# A nanobody on the strands of a PKD domain

A lone glutamate marks this site on a PKD domain-containing protein from Dinghuibacter. It lies on a strand near phenylalanine and leucine side chains, with loops bordering the surface. The binder is a 112-residue nanobody.

Target sequence: MKKLYLAGLVGASILLFYCQKSAPLAYQPPVVTVTSFSSMLSGRATVHPGTSLSFYLWSQVSGPRRAMIDHPSQAATSVSGLVPGTYVFELFATDNKGATGSAYDTLQVTAL

Starting nanobody: EVQLVESGGGLVQAGGSLRLSCVASGIILRISIMAWYRQPPGNERDWVATIFEDFTYYADSVKGRFTVSRDNAKNTLYLQMNSLEPEDTATYYCWDARRNIWGQGTLVTVSS

Backbone model:
């Protein structure tokens, strides 16, 4: 009496299962990255293949006063009205399917 | 509680015009990121237009034909749709992007 038939069958079934085609890539919302230099904010959004970016939006999360974001709908924008202190800005992005992503930039303003 | 209520949908001939309304309660539209999306029968939702403050953005398929606007006194969002085509047939939704709140939708049918 041998148990080899059961072990061999289980092994073959596992191999056949692993040879099946992989599932399609899972949907990813926009992945946002940001940076800043001087009084310029810059960012980008990477969207899921087959989707397109709907828009960017910069907004101020915190800071010693309300700054002026000169072109809040552009990936790169100047900022004015800054005083010394720490500012936090958000770049918000959406795709054409209604998914959203955001990232935060910390801007240190020093006295000159 | 935040509510978004769309209205103004209906049957219209190709080449015609229609204005949709979205009445908001529990939020201030002037400072909100608001969008219109549409869902054609049997298809996924697609972005149409976005308004934030004084900035407006449009999908390529509707540029020059559709206009998003806001009446701050009535806290109402509008979508003016001109030169309608049968492919514009869909349920139209307004959306509060930050709160991820959708209205119930209003059906637009464009006959040839």
């Amino acid at each position: 009496m041998k148990k080899l038939y059961l072990a061999g069958l289980v092994g073959a079934s596992i191999l056949l299962f692993y040879c099946q085609k992989s599932a399609p890539l899972a949907y990813q919302p926009p992945v946002v990255t940001v940076t800043s230099f001087s009084s310029m904010l810059s960012g980008r959004a990477t969207v899921h293949p087959g989707t397109s970016l709907s828009f960017y939006l910069w907004s101020q999360v915190s800071g010693p006063r309300r700054a002026m974001i000169d072109h809040p709908s552009q990936a790169a924008t100047s900022v004015s009205g800054l005083v010394p202190g720490t500012y936090v800005f958000e770049l918000f992005a959406t795709d054409n399917k209604g998914a959203t992503g955001s990232a935060y930039d910390t801007l240190q303003v020093t006295a000159l | 509680e935040v509510q978004l209520v769309e209205s103004g949908g209906g049957l219209v001939q190709a080449g015609g015009s229609l204005r949709l309304s979205c009445v908001a309660s529990g939020i201030i539209l002037r400072i909100s990121i608001m969008a219109w999306y549409r869902q054609p029968p049997g298809n996924e939702r697609d972005w149409v237009a976005t308004i934030f403050e004084d900035f407006t953005y449009y999908a390529d398929s509707v540029k020059g034909r559709f206009t998003v606007s806001r009446d701050n006194a009535k806290n109402t969002l509008y979508l003016q749709m001109n030169s309608l085509e049968p492919e514009d047939t869909a349920t139209y939704y307004c959306w509060d992007a930050r709160r991820n709140i959708w209205g119930q939708g209003t059906l637009v049918t464009v006959s040839s």

Every structure and binding outcome here comes from computational prediction, not laboratory measurement. Residues are numbered sequentially along each chain, without an antibody numbering scheme.

At the outset, the binder's CDR3 pairs R98 with that glutamate, E90, and rests A97 on target F92. I33 in CDR1 and T50 and F52 in CDR2 meet the hydrophobic patch formed by target F55, L57 and F92. Both chains have an F55. Each candidate mutates the current lead, initially the starting nanobody, and is compared with it.

## CDR3 and the glutamate

Judged against the current lead, the R98T candidate has a far looser predicted hold on the target. Binder R98 forms a salt bridge with target E90, which a short, neutral threonine cannot reproduce. The variant has no reliable placement on the target.

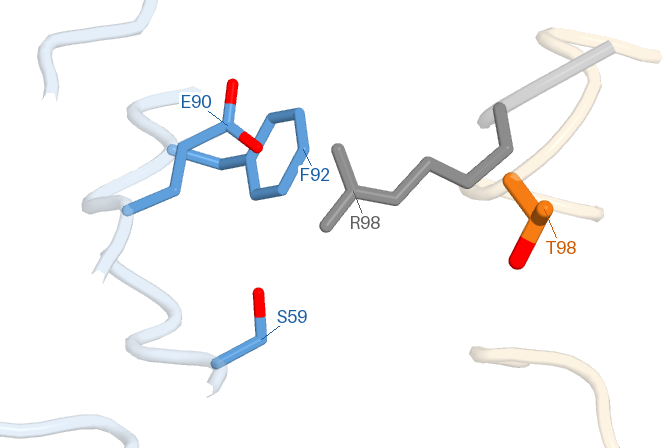
R98T near target S59, E90 and F92, with the old side chain gray, the new one orange and target residues blue. Dashes in these pictures mark polar contacts in a single prediction; the text goes by what most predictions agree on, which may be fewer bonds.

The computed effect of R98H is strongly unfavorable for binding. Histidine is shorter than arginine and mostly uncharged at neutral pH, so it is probably a poor partner for target E90. Its docking remains uncertain.

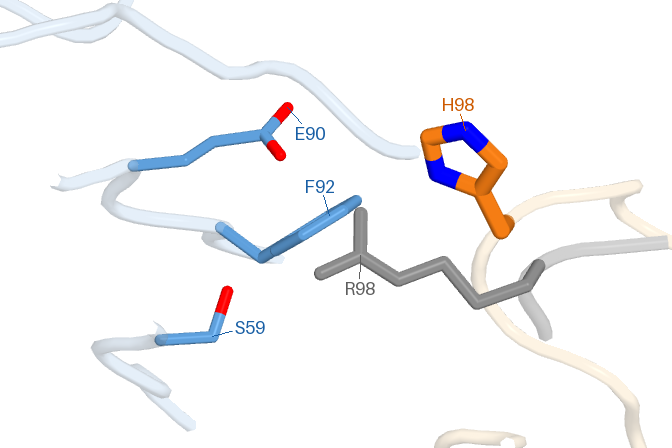
R98H beside target S59, E90 and F92.

## The hydrophobic patch

The F52D candidate is predicted to bind worse. In CDR2, the binder's F52 ring lies against target L57, while the variant yields no trustworthy complex. Aspartate likely pays to shed water beside a leucine that offers its charge nothing.

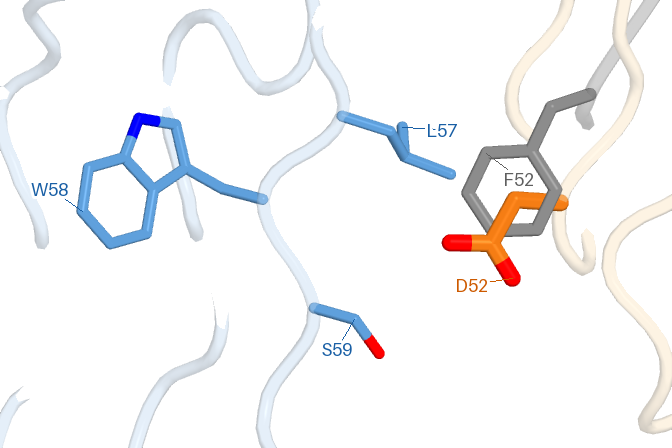
F52D with target L57, W58 and S59.

Following I33Y, the binder is expected to bind much less tightly. Its I33 nestles against target F55, L57 and F92, and the tyrosine variant finds no settled position. A larger, rigid ring may not fit this patch as a compact branched chain does.

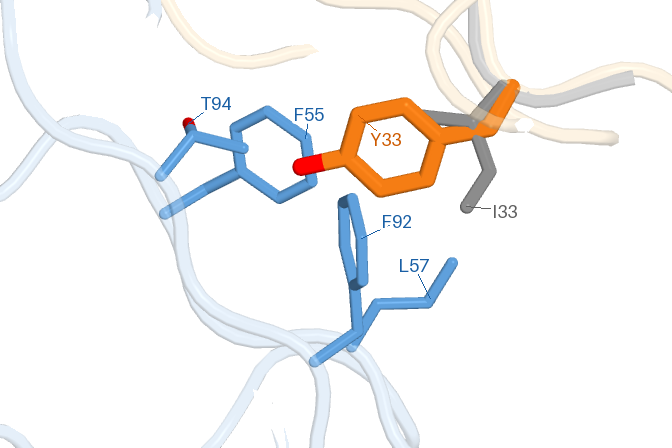
I33Y laid onto the earlier pose, with target F55, L57, F92 and T94.

## The CDR2 and CDR3 contacts

Relative to the current lead, F55L with R98F greatly weakens the modelled association. The binder's F55, in CDR2, has no lasting target contact beforehand, whereas R98 has its bridge to target E90. Phenylalanine cannot supply that charge, but without a dependable structure the two mutations cannot be separated.

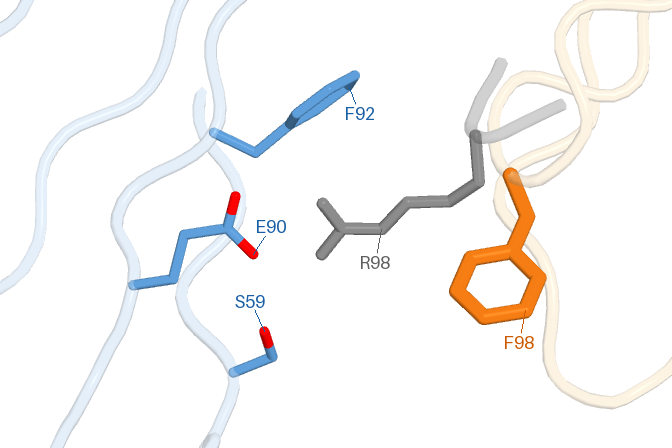
R98F laid onto the earlier pose, near target S59, E90 and F92.

For predicted binding, R98L makes the nanobody far inferior to the current lead. Leucine retains some of arginine's hydrocarbon character but has no charge for target E90, and no convincing complex emerges.

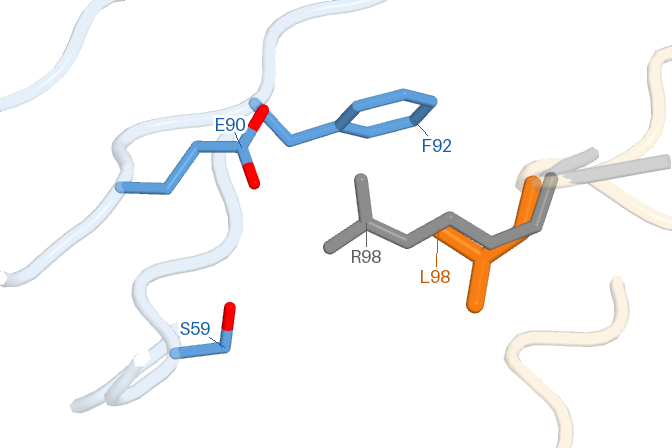
R98L near target S59, E90 and F92.

With Y57I and R98L together, the computed hold is about as firm as the current lead's. Binder Y57, in CDR2, touches target S73, while I57 touches both S73 and target F55. L98 trades the salt bridge for packing against target F92, and the binder's F55 now meets target L57 and S73.

Since R98L alone fares so poorly, Y57I appears to compensate, perhaps by letting CDR2 settle more closely. The pair only draws level and is not carried forward.

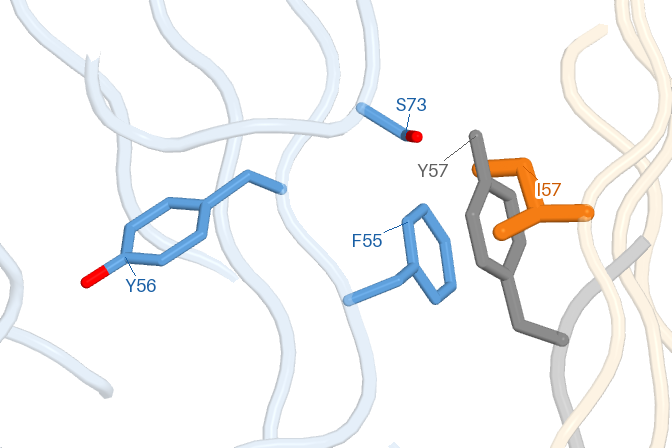
Y57I with target F55, Y56 and S73.

The predicted effect of I33F with T50I is highly unfavorable. Both original residues touch target F55, and I33 also reaches target L57 and F92. The variant cannot be placed with confidence. Enlarging both may crowd the patch, though either mutation could be responsible.

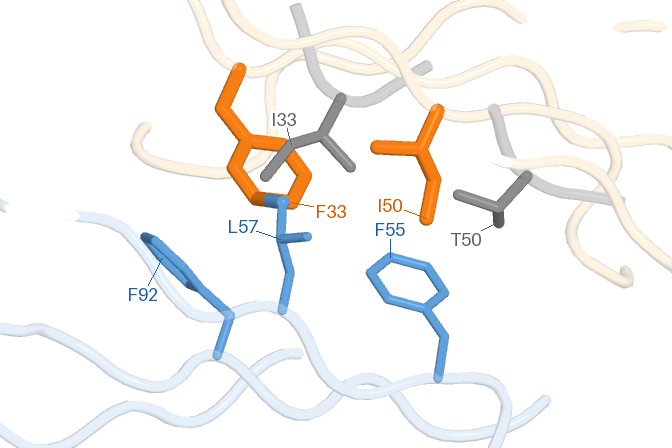
I33F and T50I with target F55, L57 and F92.

The F55W candidate is expected to bind about as well as the current lead. Where the binder's phenylalanine has no consistent partner, tryptophan reaches target P72, and framework E44 comes against target K97. Aromatic rings often pack well on proline, but these added contacts bring no evident gain, and the mutation is set aside.

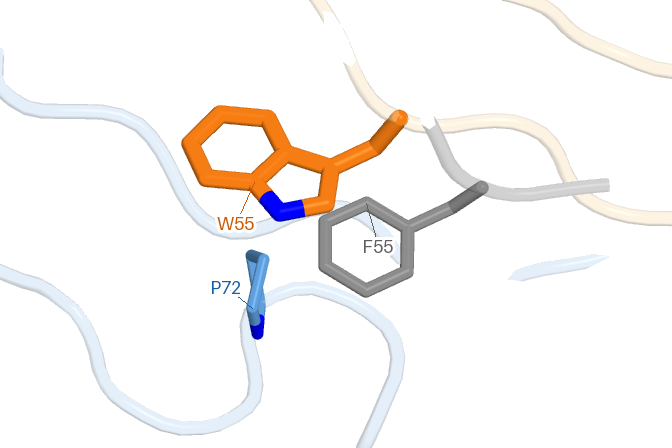
F55W beside target P72.

After Y57Q and R98G, binding is predicted to be much weaker. The mutations replace the ring touching target S73 and remove the side chain paired with target E90, and the resulting arrangement is unresolved. Glycine may also loosen CDR3, but the share of each mutation is unknown.

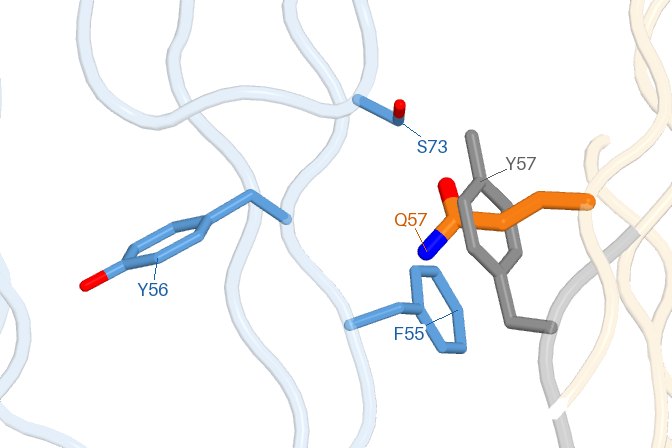
Y57Q near target F55, Y56 and S73.

A97I with R98Y sharply weakens the computed association. Binder A97 ordinarily sets a methyl group against target F92, beside the bridge from R98 to E90. No credible docking remains. Added bulk and lost charge are both plausible causes.

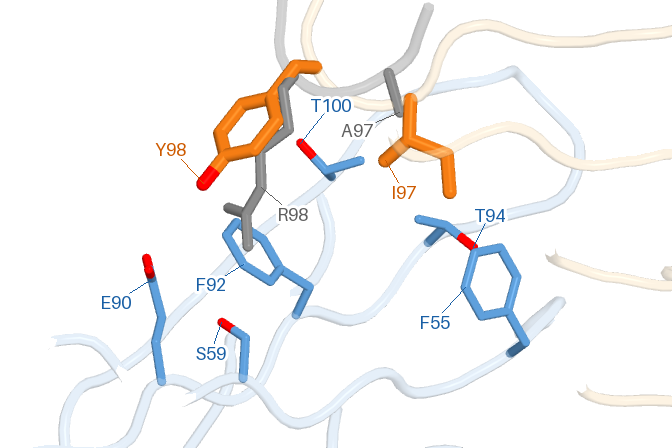
A97I and R98Y with target F55, E90, F92, T94 and T100.

## CDR2 and the proline–serine loop

In predicted binding, F52H with Y57T makes the nanobody superior to the current lead. H52 keeps the contact that F52 made with target L57. T57 still touches target S73 and adds a hydrogen bond to it, while the binder's F55 gains contact with target L57 and S73.

That same shift of F55 accompanies Y57I, suggesting that a smaller, branched residue at 57 helps CDR2 seat itself. Neither mutation is tested alone, however, so the credit stays with the pair. Both are carried forward as the current lead.

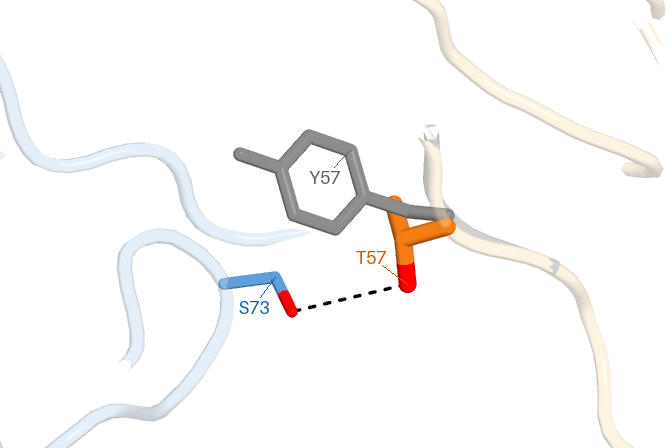
Y57T beside target S73, with the old binder laid onto the new pose.

Against this lead, I33Y with F55Y gives a far looser modelled hold. Binder Y33 gives up the contact I33 has with target F55, keeps L57, touches F92 and hydrogen-bonds to S59 and E90. Binder residue 55 leaves target P72 and S73 for S59 and I69, while retaining L57.

Elsewhere, binder H52 loses target L57, and framework Y37 loses a hydrogen bond to target S54. The new polar contacts apparently do not repay the disturbed packing. This agrees with the result for I33Y alone, though F55Y may contribute.

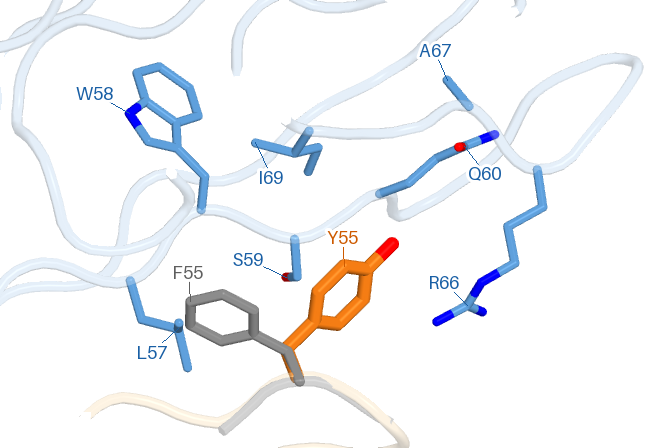
F55Y near target L57, S59 and I69, with the old binder laid onto the new pose.

## Position 98 between glutamate and phenylalanine

On the current lead, the computed effect of R98L is unfavorable. Here the binder's arginine both bridges to target E90 and lies against F92. Leucine keeps only the F92 contact, and neighboring A97 loses its own contact with that ring. Nonpolar packing seems to replace just part of what arginine provides.

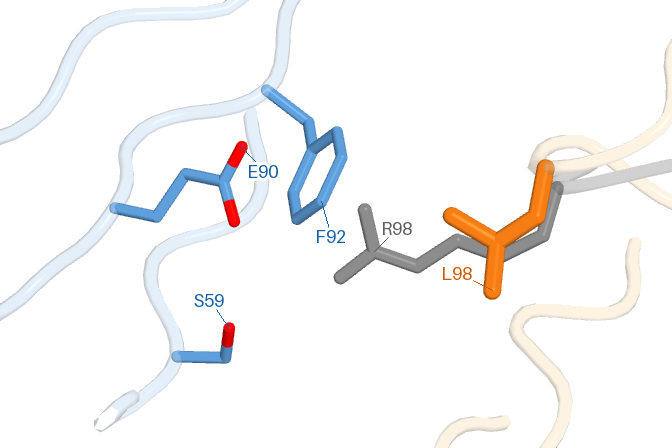
R98L with target S59, E90 and F92.

The R98N candidate is predicted to bind far worse. Asparagine keeps neither the bridge to target E90 nor the contact with F92, and finds no other regular partner. Its larger penalty compared with leucine suggests that arginine's hydrocarbon stem matters along with its charged tip.

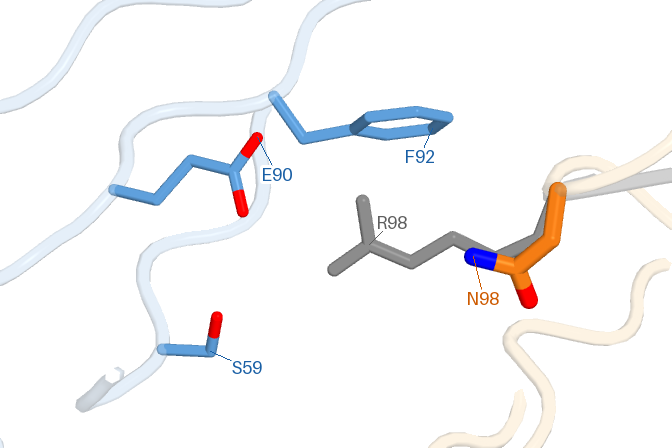
R98N near target S59, E90 and F92.

## CDR2 along the strand face

Following T50D, the nanobody is expected to bind much less tightly. Binder T50 sits against target F55, and the variant has no well-defined position. As with F52D, a carboxylate beside a hydrophobic side chain is the likely liability.

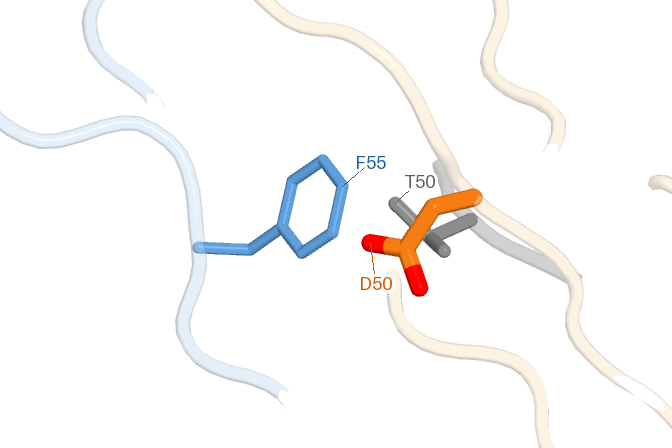
T50D beside target F55.

Relative to the current lead, F55L strengthens the predicted association. The binder's F55 touches target L57, P72 and S73, whereas leucine touches only P72. Framework Y37 gains target K97 and G98, and framework R45 makes a backbone hydrogen bond to K97. In exchange, Y37 lets go of target S54, and binder W47 leaves target F55.

The smaller side chain may let the nanobody shift toward the target's K97 loop, so the benefit could arise away from the mutation itself. F55L joins F52H and Y57T in the current lead.

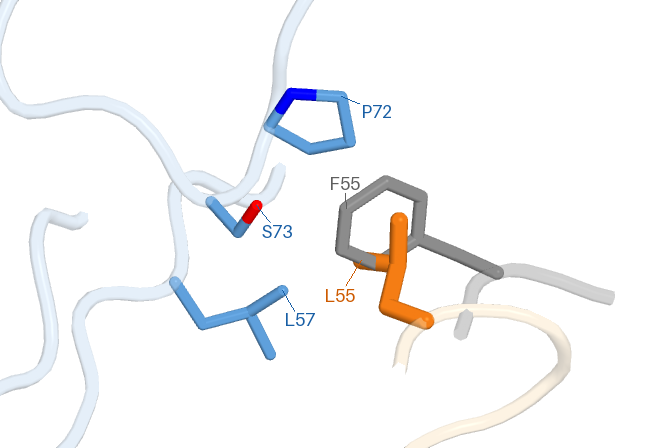
F55L with target L57, P72 and S73.

For modelled binding, L55E with R98S leaves the nanobody far inferior to the current lead. A charged residue replaces the leucine against target P72, and serine replaces the arginine that engages target E90 and F92. The complex becomes uncertain, and neither mutation can be singled out.

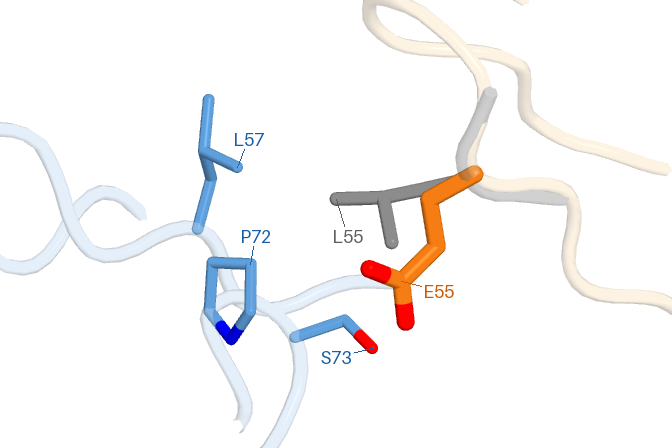
L55E laid onto the earlier pose, with target L57, P72 and S73.

## CDR3 against the aromatic ring

Judged against the current lead, A97F has a much looser predicted hold. The new ring keeps alanine's contact with target F92 and adds T100, while binder W47 and W95 come against target F55. Yet binder I33 loses target F55 and F92, and Y37 loses target K97. The extra bulk seems to displace packing that is worth more than the contacts it adds.

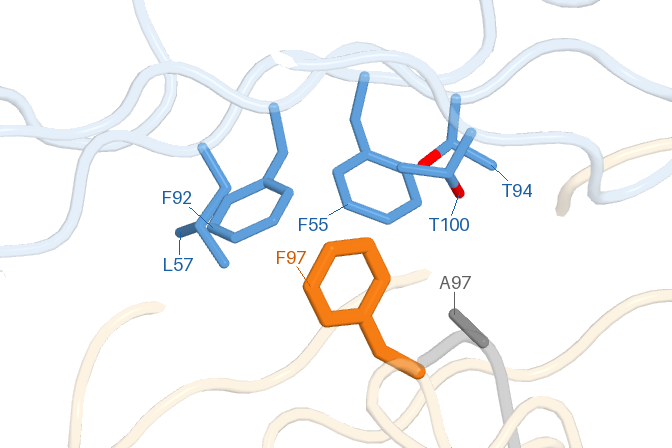
A97F with target F55, L57, F92, T94 and T100.

## The assembled interface

The best design overall carries F52H, F55L and Y57T. It is predicted to bind far better than the starting nanobody, with moderate confidence in the modelled interface.

Final nanobody: EVQLVESGGGLVQAGGSLRLSCVASGIILRISIMAWYRQPPGNERDWVATIHEDLTTYADSVKGRFTVSRDNAKNTLYLQMNSLEPEDTATYYCWDARRNIWGQGTLVTVSS

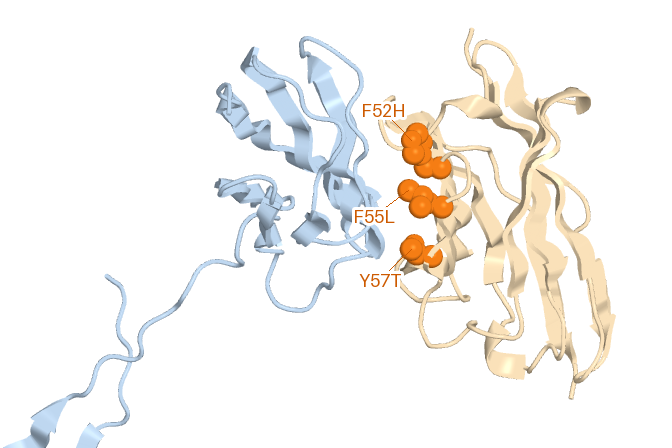
The whole final complex, with the target pale blue, the binder pale orange and side chains that differ from the start shown as orange spheres.

## What the target asks of a binder

The predictions favor arginine at binder position 98, offering charge to target E90 and a hydrocarbon stem to F92. Only the candidate that also carries Y57I gives it up without a predicted loss. They favor compact residues on the hydrophobic patch: I33 against target F55, L57 and F92, A97 against F92, and T50 against F55.

In CDR2, the favored combination is H52 on target F55 and L57, leucine at 55 on target P72, and a small, branched residue at 57. In the final model, T57 rests on target F55 rather than bonding to S73, so that hydrogen bond may not be essential.

The rest of the modelled interface is never mutated, so its preferences are untested. Binder W95 covers target T94, G98 and T100, and W102 touches G98. Framework residues Y37, E44, R45, D46 and W47 engage the target from D95 to G98 through packing, hydrogen bonds and a salt bridge between binder E44 and target K97.

The predictions discourage aspartate at binder positions 50 and 52, aromatic rings at 33 and 97, and removal of the charge at 98. They favor side chains that fit the existing packing over larger ones that add contacts while displacing their neighbors.